# Reading a minibinder's interface with an acyl-CoA thioesterase

The starting design is a 93-residue minibinder that lays its third strand along a strand of its target, an acyl-CoA thioesterase from Actinomycetes. Every structure and binding outcome here comes from computation rather than experiment.

Target: MPVDVHVPDDAFRMPLTVRYYEADQQKVVFHGWYLNYFDEAFMAYLDSIGYGYDRAHADGVDFMVVHSEIDWHASLRWPGAAQIAVSPVHIGTTSMTVDFAAVRDGEVVCSARNIYVTIDLAEQTRISVPGTLREAVGSAGPFRRPRAGR

Starting design: SSWKRLMRAMKIIEKGIEEMKKENLEAILVIVKDGDTIIIFIIEEDHPKVYWHNPIFDLDDDDKKFIVPLEEVEEEVKKAKKYKIVEVEVDDD

Structure prediction before any mutation:
């Protein structure tokens, strides 16, 4: 296997059905759409733990992606389906590091690691990760192999 | 979100893939500067990787343990027998 990524069976997964206009003339999904898939999956994960977008905004909290590492291993095609797996791997004082993987028929076709900063919704300034969110977050472990010295 | 800059850079990734095939490269590294934002990607045989950072908020030392350092990305590309490094600057209006 050319990719050093593992997604446990018990990781959170959002189902994805590829839409017609997400693919090019050769029916291959454009690379950029995966960014949207991961955004949707992050919000679906938050919903699943009781800290979804509506609750975050009611608390005056928002999330901003400040770093992203994305690796496209294979293609998705239209028509097609996948699952987007999500696993938080670290919660800092004002940040969350989250692993993602797009999985089609057991094959990881795309993987990512995002770092989000929690911000004040109105002021757009860095704030501490809310305690309720910190308490609710779980992990299926990292999908990507840890790097020494990281 | 700041995805718009990364989405814009994805077109550059697709051009890099075309250039890789045209020149029969084993790897291409494209460094895109869009204001203070640096987007770095490696393309090896249509297998792109992106490293994107928005400097509006500094990463804590703790967060830095979870990223791949730029130096490692550059050294990986330079190990290819035939590679190219390209810098592109994108102007904001």
């Amino acid at each position: 296997m050319p990719v050093d990524v593992h997604v446990p069976d018990d990781a959170f997964r959002m189902p994805l059905t590829v839409r017609y206009y997400e693919a090019d003339q050769q029916k291959v999904v454009f690379h950029g759409w995966y960014l949207n898939y991961f955004d949707e999956a992050f919000m679906a994960y938050l919903d699943s733990i009781g800290y979804g977008y509506d609750r975050a905004h009611a608390d005056g909290v928002d999330f901003m992606v400040v770093h992203s590492e994305i690796d496209w291993h294979a293609s998705l095609r239209w028509p097609g389906a996948a699952q987007i797996a999500v696993s938080p791997v670290h919660i800092g004082t004002t940040s969350m590091t989250v692993d993602f993987a797009a999985v089609r028929d057991g094959e990881v076709v795309c993987s990512a690691r995002n770092i989000y900063v929690t911000i004040d919704l109105a002021e757009q300034t860095r704030i501490s990760v809310p305690g309720t969110l910190r308490e609710a977050v779980g992990s299926a472990g990292p999908f990507r192999r840890p790097r020494a010295g990281r | 979100s700041s995805w718009k800059r990364l989405m814009r850079a994805m077109k550059i990734i697709e051009k890099g893939i075309e250039e890789m095939k045209k020149e029969n490269l084993e790897a291409i590294l494209v460094i895109v500067k869009d204001g203070d934002t640096i987007i770095i990607f490696i393309i090896e045989e249509d297998h792109p990787k992106v490293y994107w950072h928005n400097p509006i908020f500094d990463l804590d030392d703790d967060d830095k343990k979870f990223i791949v350092p730029l130096e490692e990305v550059e050294e990986e590309v330079k190990k290819a027998k035939k590679y190219k490094i390209v810098e592109v600057e994108v102007d904001d209006d």

Binder residues P48, V50, W52 and N54 make backbone hydrogen bonds with target W72, I70, S68 and V66, respectively. Beside this pairing, the binder's first helix rests on target H31, G32 and L35. A binder loop sets F57 and L59 on a hydrophobic patch that includes target M64, V66 and I115, and the second helix reaches target H90 and S95.

Each trial mutates the reference, meaning the best design so far, and is compared with it.

## The paired strand and its flanking helices

Problem 1. Is binding preserved in the W52S variant?

Solution. Yes, predicted binding is essentially preserved. Serine gives up the tryptophan's packing on target V65 through S68 but keeps the backbone hydrogen bond to target S68. This suggests that pairing matters more here than the large ring. The reference stays.

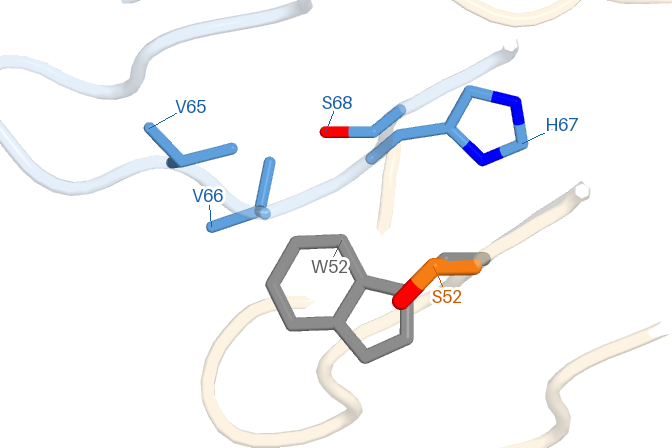
W52S beside target V65 through S68, with the old side chain gray, the new one orange and target residues blue. Throughout, dashed lines are the polar contacts of just the one model drawn; only those that persist from model to model count as bonds in the text.

Problem 2. What would you expect D62E to do to binding strength, if anything?

Solution. Probably nothing: the prediction is about level, so D62 stays. Aspartate only grazes target H90, while the longer glutamate hydrogen-bonds to the backbone of target T93, with no evident benefit.

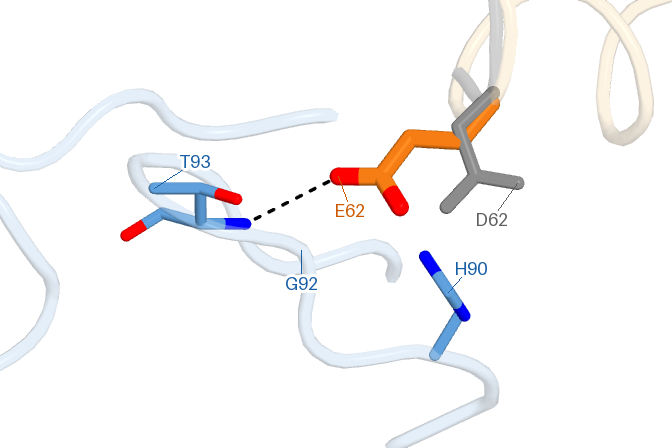
D62E beside target H90, G92 and T93.

Problem 3. Does M10V/D60H disrupt association with the target?

Solution. No, modelled association is about the same, and neither mutation is kept. Valine retains methionine's contact with target G32 but trades target H31 and W72 for L35. Histidine packs against and hydrogen-bonds to target R126, where aspartate has no steady partner. The effects may both be small, or may cancel.

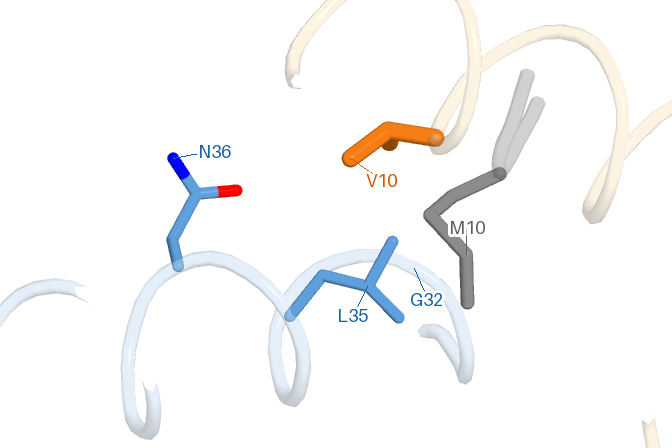
M10V beside target G32, L35 and N36, with the old binder laid onto the new pose.

Problem 4. True or false: H47N/W52N would outperform the reference.

Solution. False, it is predicted to underperform and is dropped. N47 only brushes target H73, which histidine packs against, and N52 keeps just the backbone bond to target S68. Since serine sheds the same packing at position 52 without cost, suspicion falls on H47N or on asparagine specifically at 52.

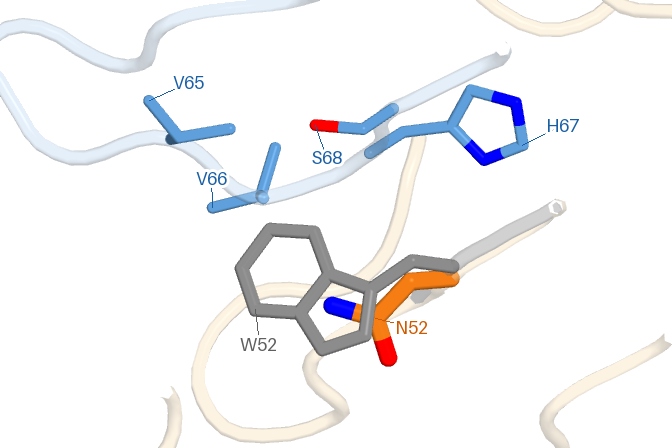
W52N beside target V65 through S68.

Problem 5. What is the expected binding outcome of L6I/P48I?

Solution. Binding is predicted to improve, and this becomes the reference. I6 keeps leucine's contact with target L35 and adds target N36. I48, like proline, touches target H31 and W72, but its β-branched side chain generally suits a strand better. The pose shifts, bringing binder M10 onto target W33 and binder I13 onto target L35, while binder W52 leaves target V66 and H67. Neither mutation can be credited alone.

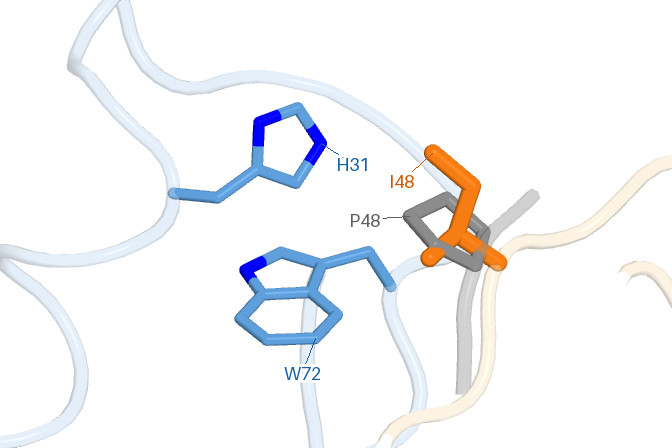
P48I beside target H31 and W72.

Problem 6. Is complex formation favored or disfavored by I6S/E44R?

Solution. Neither, in the model, so the reference stands. Serine exchanges packing on target L35 and N36 for contact with target G32, including a hydrogen bond to its backbone. Arginine loses glutamate's contact with target P2. Position 6 apparently need not be hydrophobic, at least in this pair.

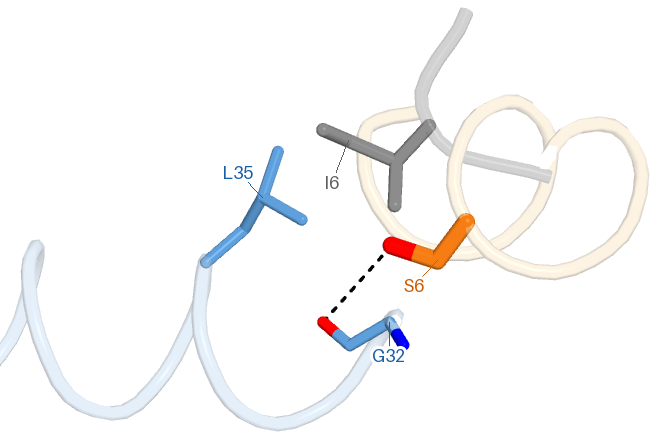
I6S beside target G32 and L35, with the old binder laid onto the new pose.

## The loop and the second helix

Problem 7. Does the L59I variant preserve binding?

Solution. No, predicted binding is reduced, and leucine stays. Isoleucine still meets target I115 and adds target V66, yet distant contacts disappear, including binder I13 with target L35. Branching next to the backbone may reshape the loop and reseat the binder.

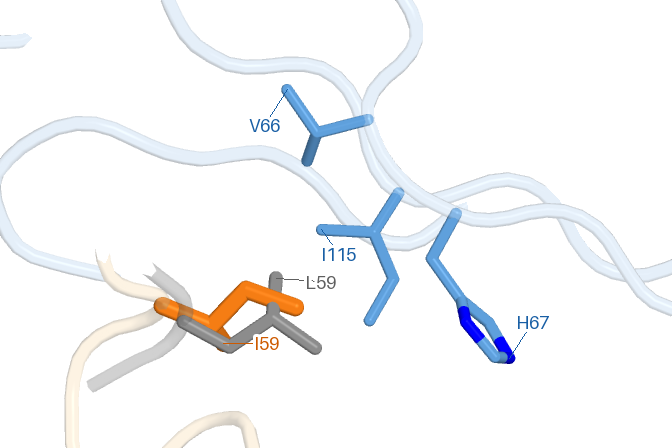
L59I beside target V66, H67 and I115.

Problem 8. What, if anything, should D63E do to binding strength?

Solution. Strengthen it, by prediction, making L6I/P48I/D63E the reference. Glutamate keeps the hydrogen bond to target S95, packs against that serine and gains a salt bridge with target R126. One extra methylene plausibly supplies the reach. Nearby, binder D62 now hydrogen-bonds to target H90.

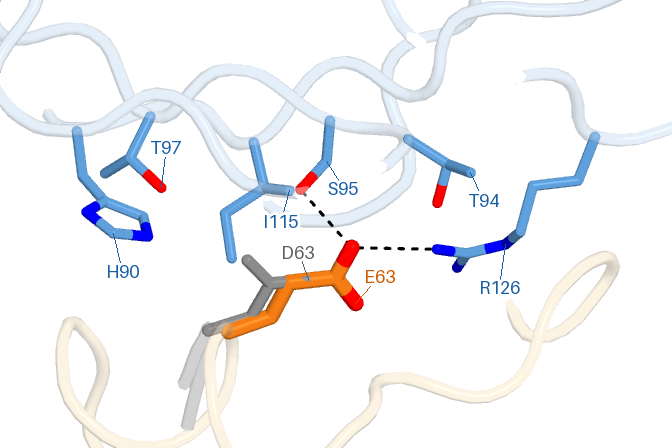
D63E beside target H90, S95, I115 and R126.

Problem 9. Does E14K/E63W disrupt association?

Solution. Yes, modelled association is severely disrupted, and the pair is discarded. Lysine loses glutamate's packing on target F30 and its hydrogen bond to the backbone of target H31. Tryptophan lies against target I115 but forfeits the bonds to target S95 and R126. Two polar attachments go together, so we cannot apportion the damage.

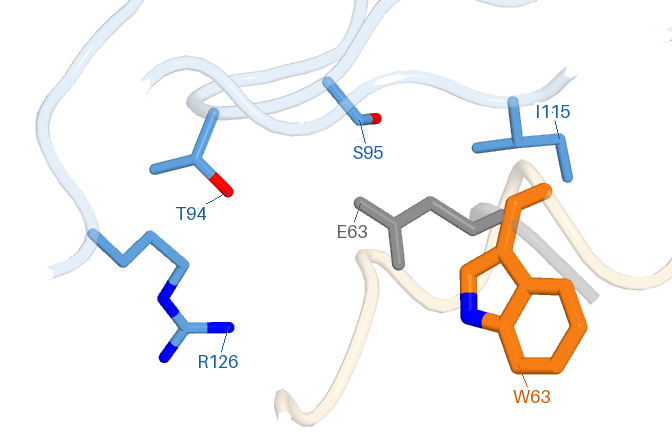
E63W beside target T94, S95, I115 and R126.

Problem 10. True or false: with E63 in place, L59I would outperform the reference.

Solution. False, it is predicted to fall far short and is not kept. Isoleucine again touches target V66 as well as I115, while the binder's first helix loses contacts with target L35, D39 and V65. The local packing alone does not explain so large a drop.

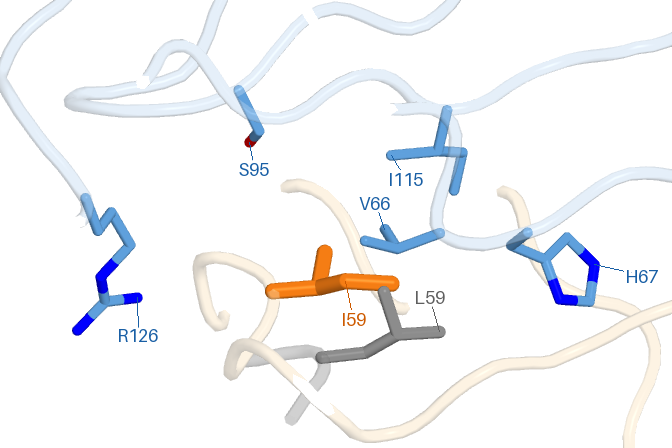
L59I beside target V66, S95, I115 and R126.

## Along the first helix, strand and loop

Problem 11. What binding outcome do you expect from E14H?

Solution. Predicted binding is greatly diminished, so E14 stays. Histidine still touches target F30 but loses the hydrogen bond to the backbone of target H31. Lysine loses it too, which suggests that a carboxylate accepting this bond helps anchor the helix.

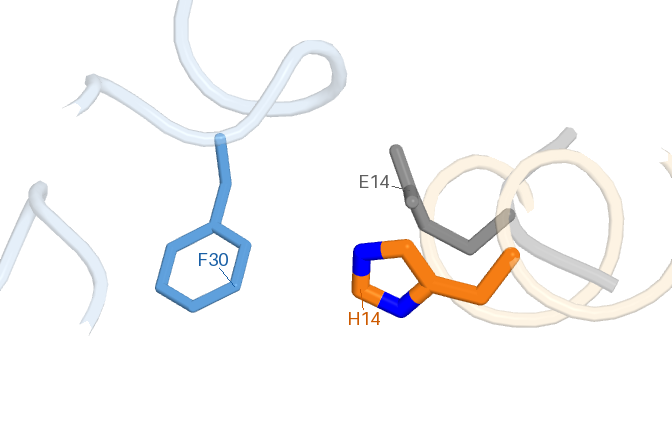
E14H beside target F30, with the old binder laid onto the new pose.

Problem 12. Does I17K favor or disfavor complex formation?

Solution. Formation is disfavored in the model, and I17 stays. Isoleucine packs against target H31, which lysine scarcely reaches. A compact nonpolar side chain probably covers that ring better than a flexible, charged one.

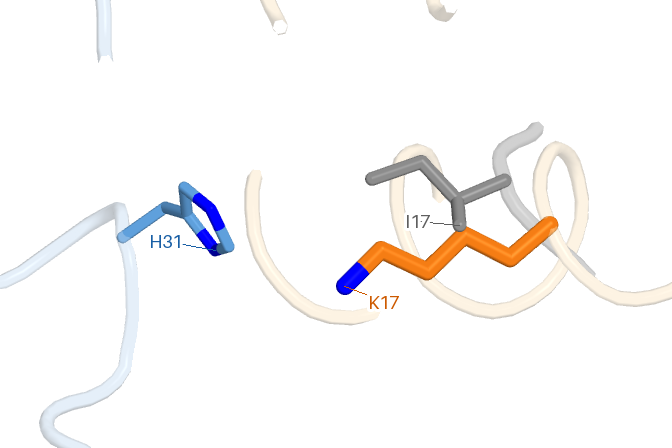
I17K beside target H31, with the old binder laid onto the new pose.

Problem 13. Is binding preserved in I17K/E63D?

Solution. No, computed binding is reduced, and the reference holds. Lysine loses the contact with target H31, while aspartate keeps the bond to target S95 but misses target R126. Both losses echo earlier trials, though the pair is not clearly worse than I17K alone.

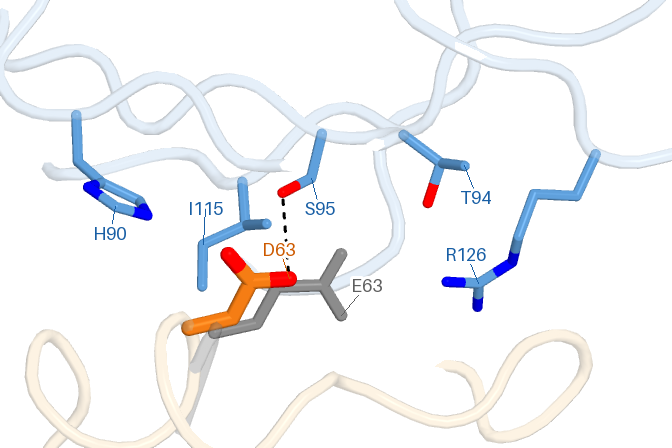
E63D beside target H90, S95, I115 and R126.

Problem 14. What would you expect I48G/N54M to do to binding strength?

Solution. Weaken it, the prediction says, so neither is kept. Both positions retain their backbone pairing. However, glycine has no side chain to set against target H31 and W72, and methionine loses asparagine's hydrogen bond to the backbone of target V65. Either loss could be responsible.

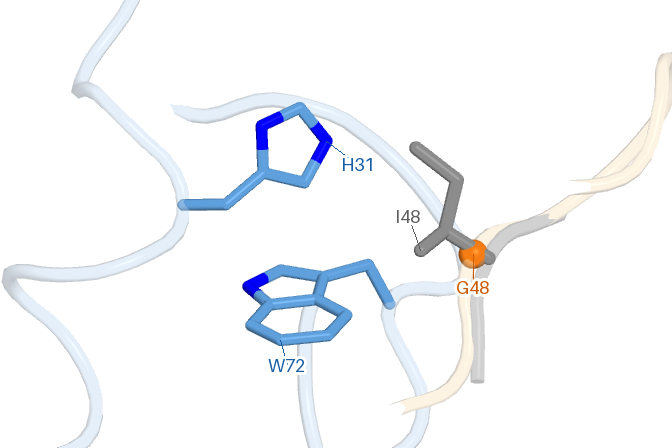
I48G beside target H31 and W72.

Problem 15. Does K4R/L59I disrupt association with the target?

Solution. Yes, predicted association suffers greatly, and the pair is dropped. Neither lysine nor arginine at position 4 steadily touches the target. I59 again adds target V66 as the first helix loses contacts, and its earlier results make it the likelier cause.

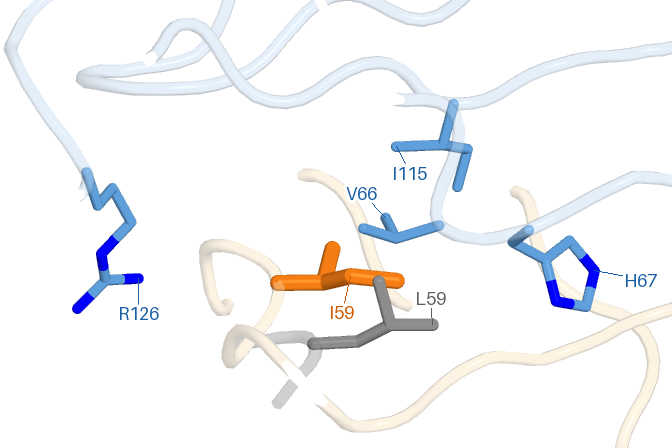
L59I beside target V66, H67, I115 and R126.

## The whole interface

The best design is L6I/P48I/D63E, with a confidently modelled interface and far better predicted binding than the start.

Final design: SSWKRIMRAMKIIEKGIEEMKKENLEAILVIVKDGDTIIIFIIEEDHIKVYWHNPIFDLDDDEKKFIVPLEEVEEEVKKAKKYKIVEVEVDDD

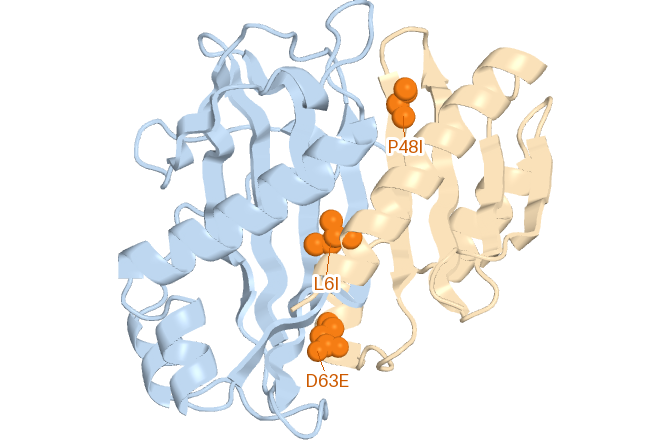
The final complex, with the target pale blue, the binder pale orange and the side chains changed by L6I/P48I/D63E as orange spheres.

The predictions favor a binder strand paired with target V66 through W72 and supported on both flanks. Along that strand, they favor keeping H47, nonpolar I48 and hydrogen-bonding N54, though each is tested only alongside another mutation. Position 52 tolerates serine, and positions 6 and 10 also seem to allow some freedom.

On the first helix, they favor glutamate at 14 for the backbone of target H31 and isoleucine at 17 to pack against that residue. On the other flank, they favor leucine at 59 against target I115 and glutamate at 63, long enough to engage both target S95 and R126.

The changes they disfavor most clearly are histidine at 14, lysine at 17 and isoleucine at 59, where even leucine's isomer costs predicted binding each time it appears.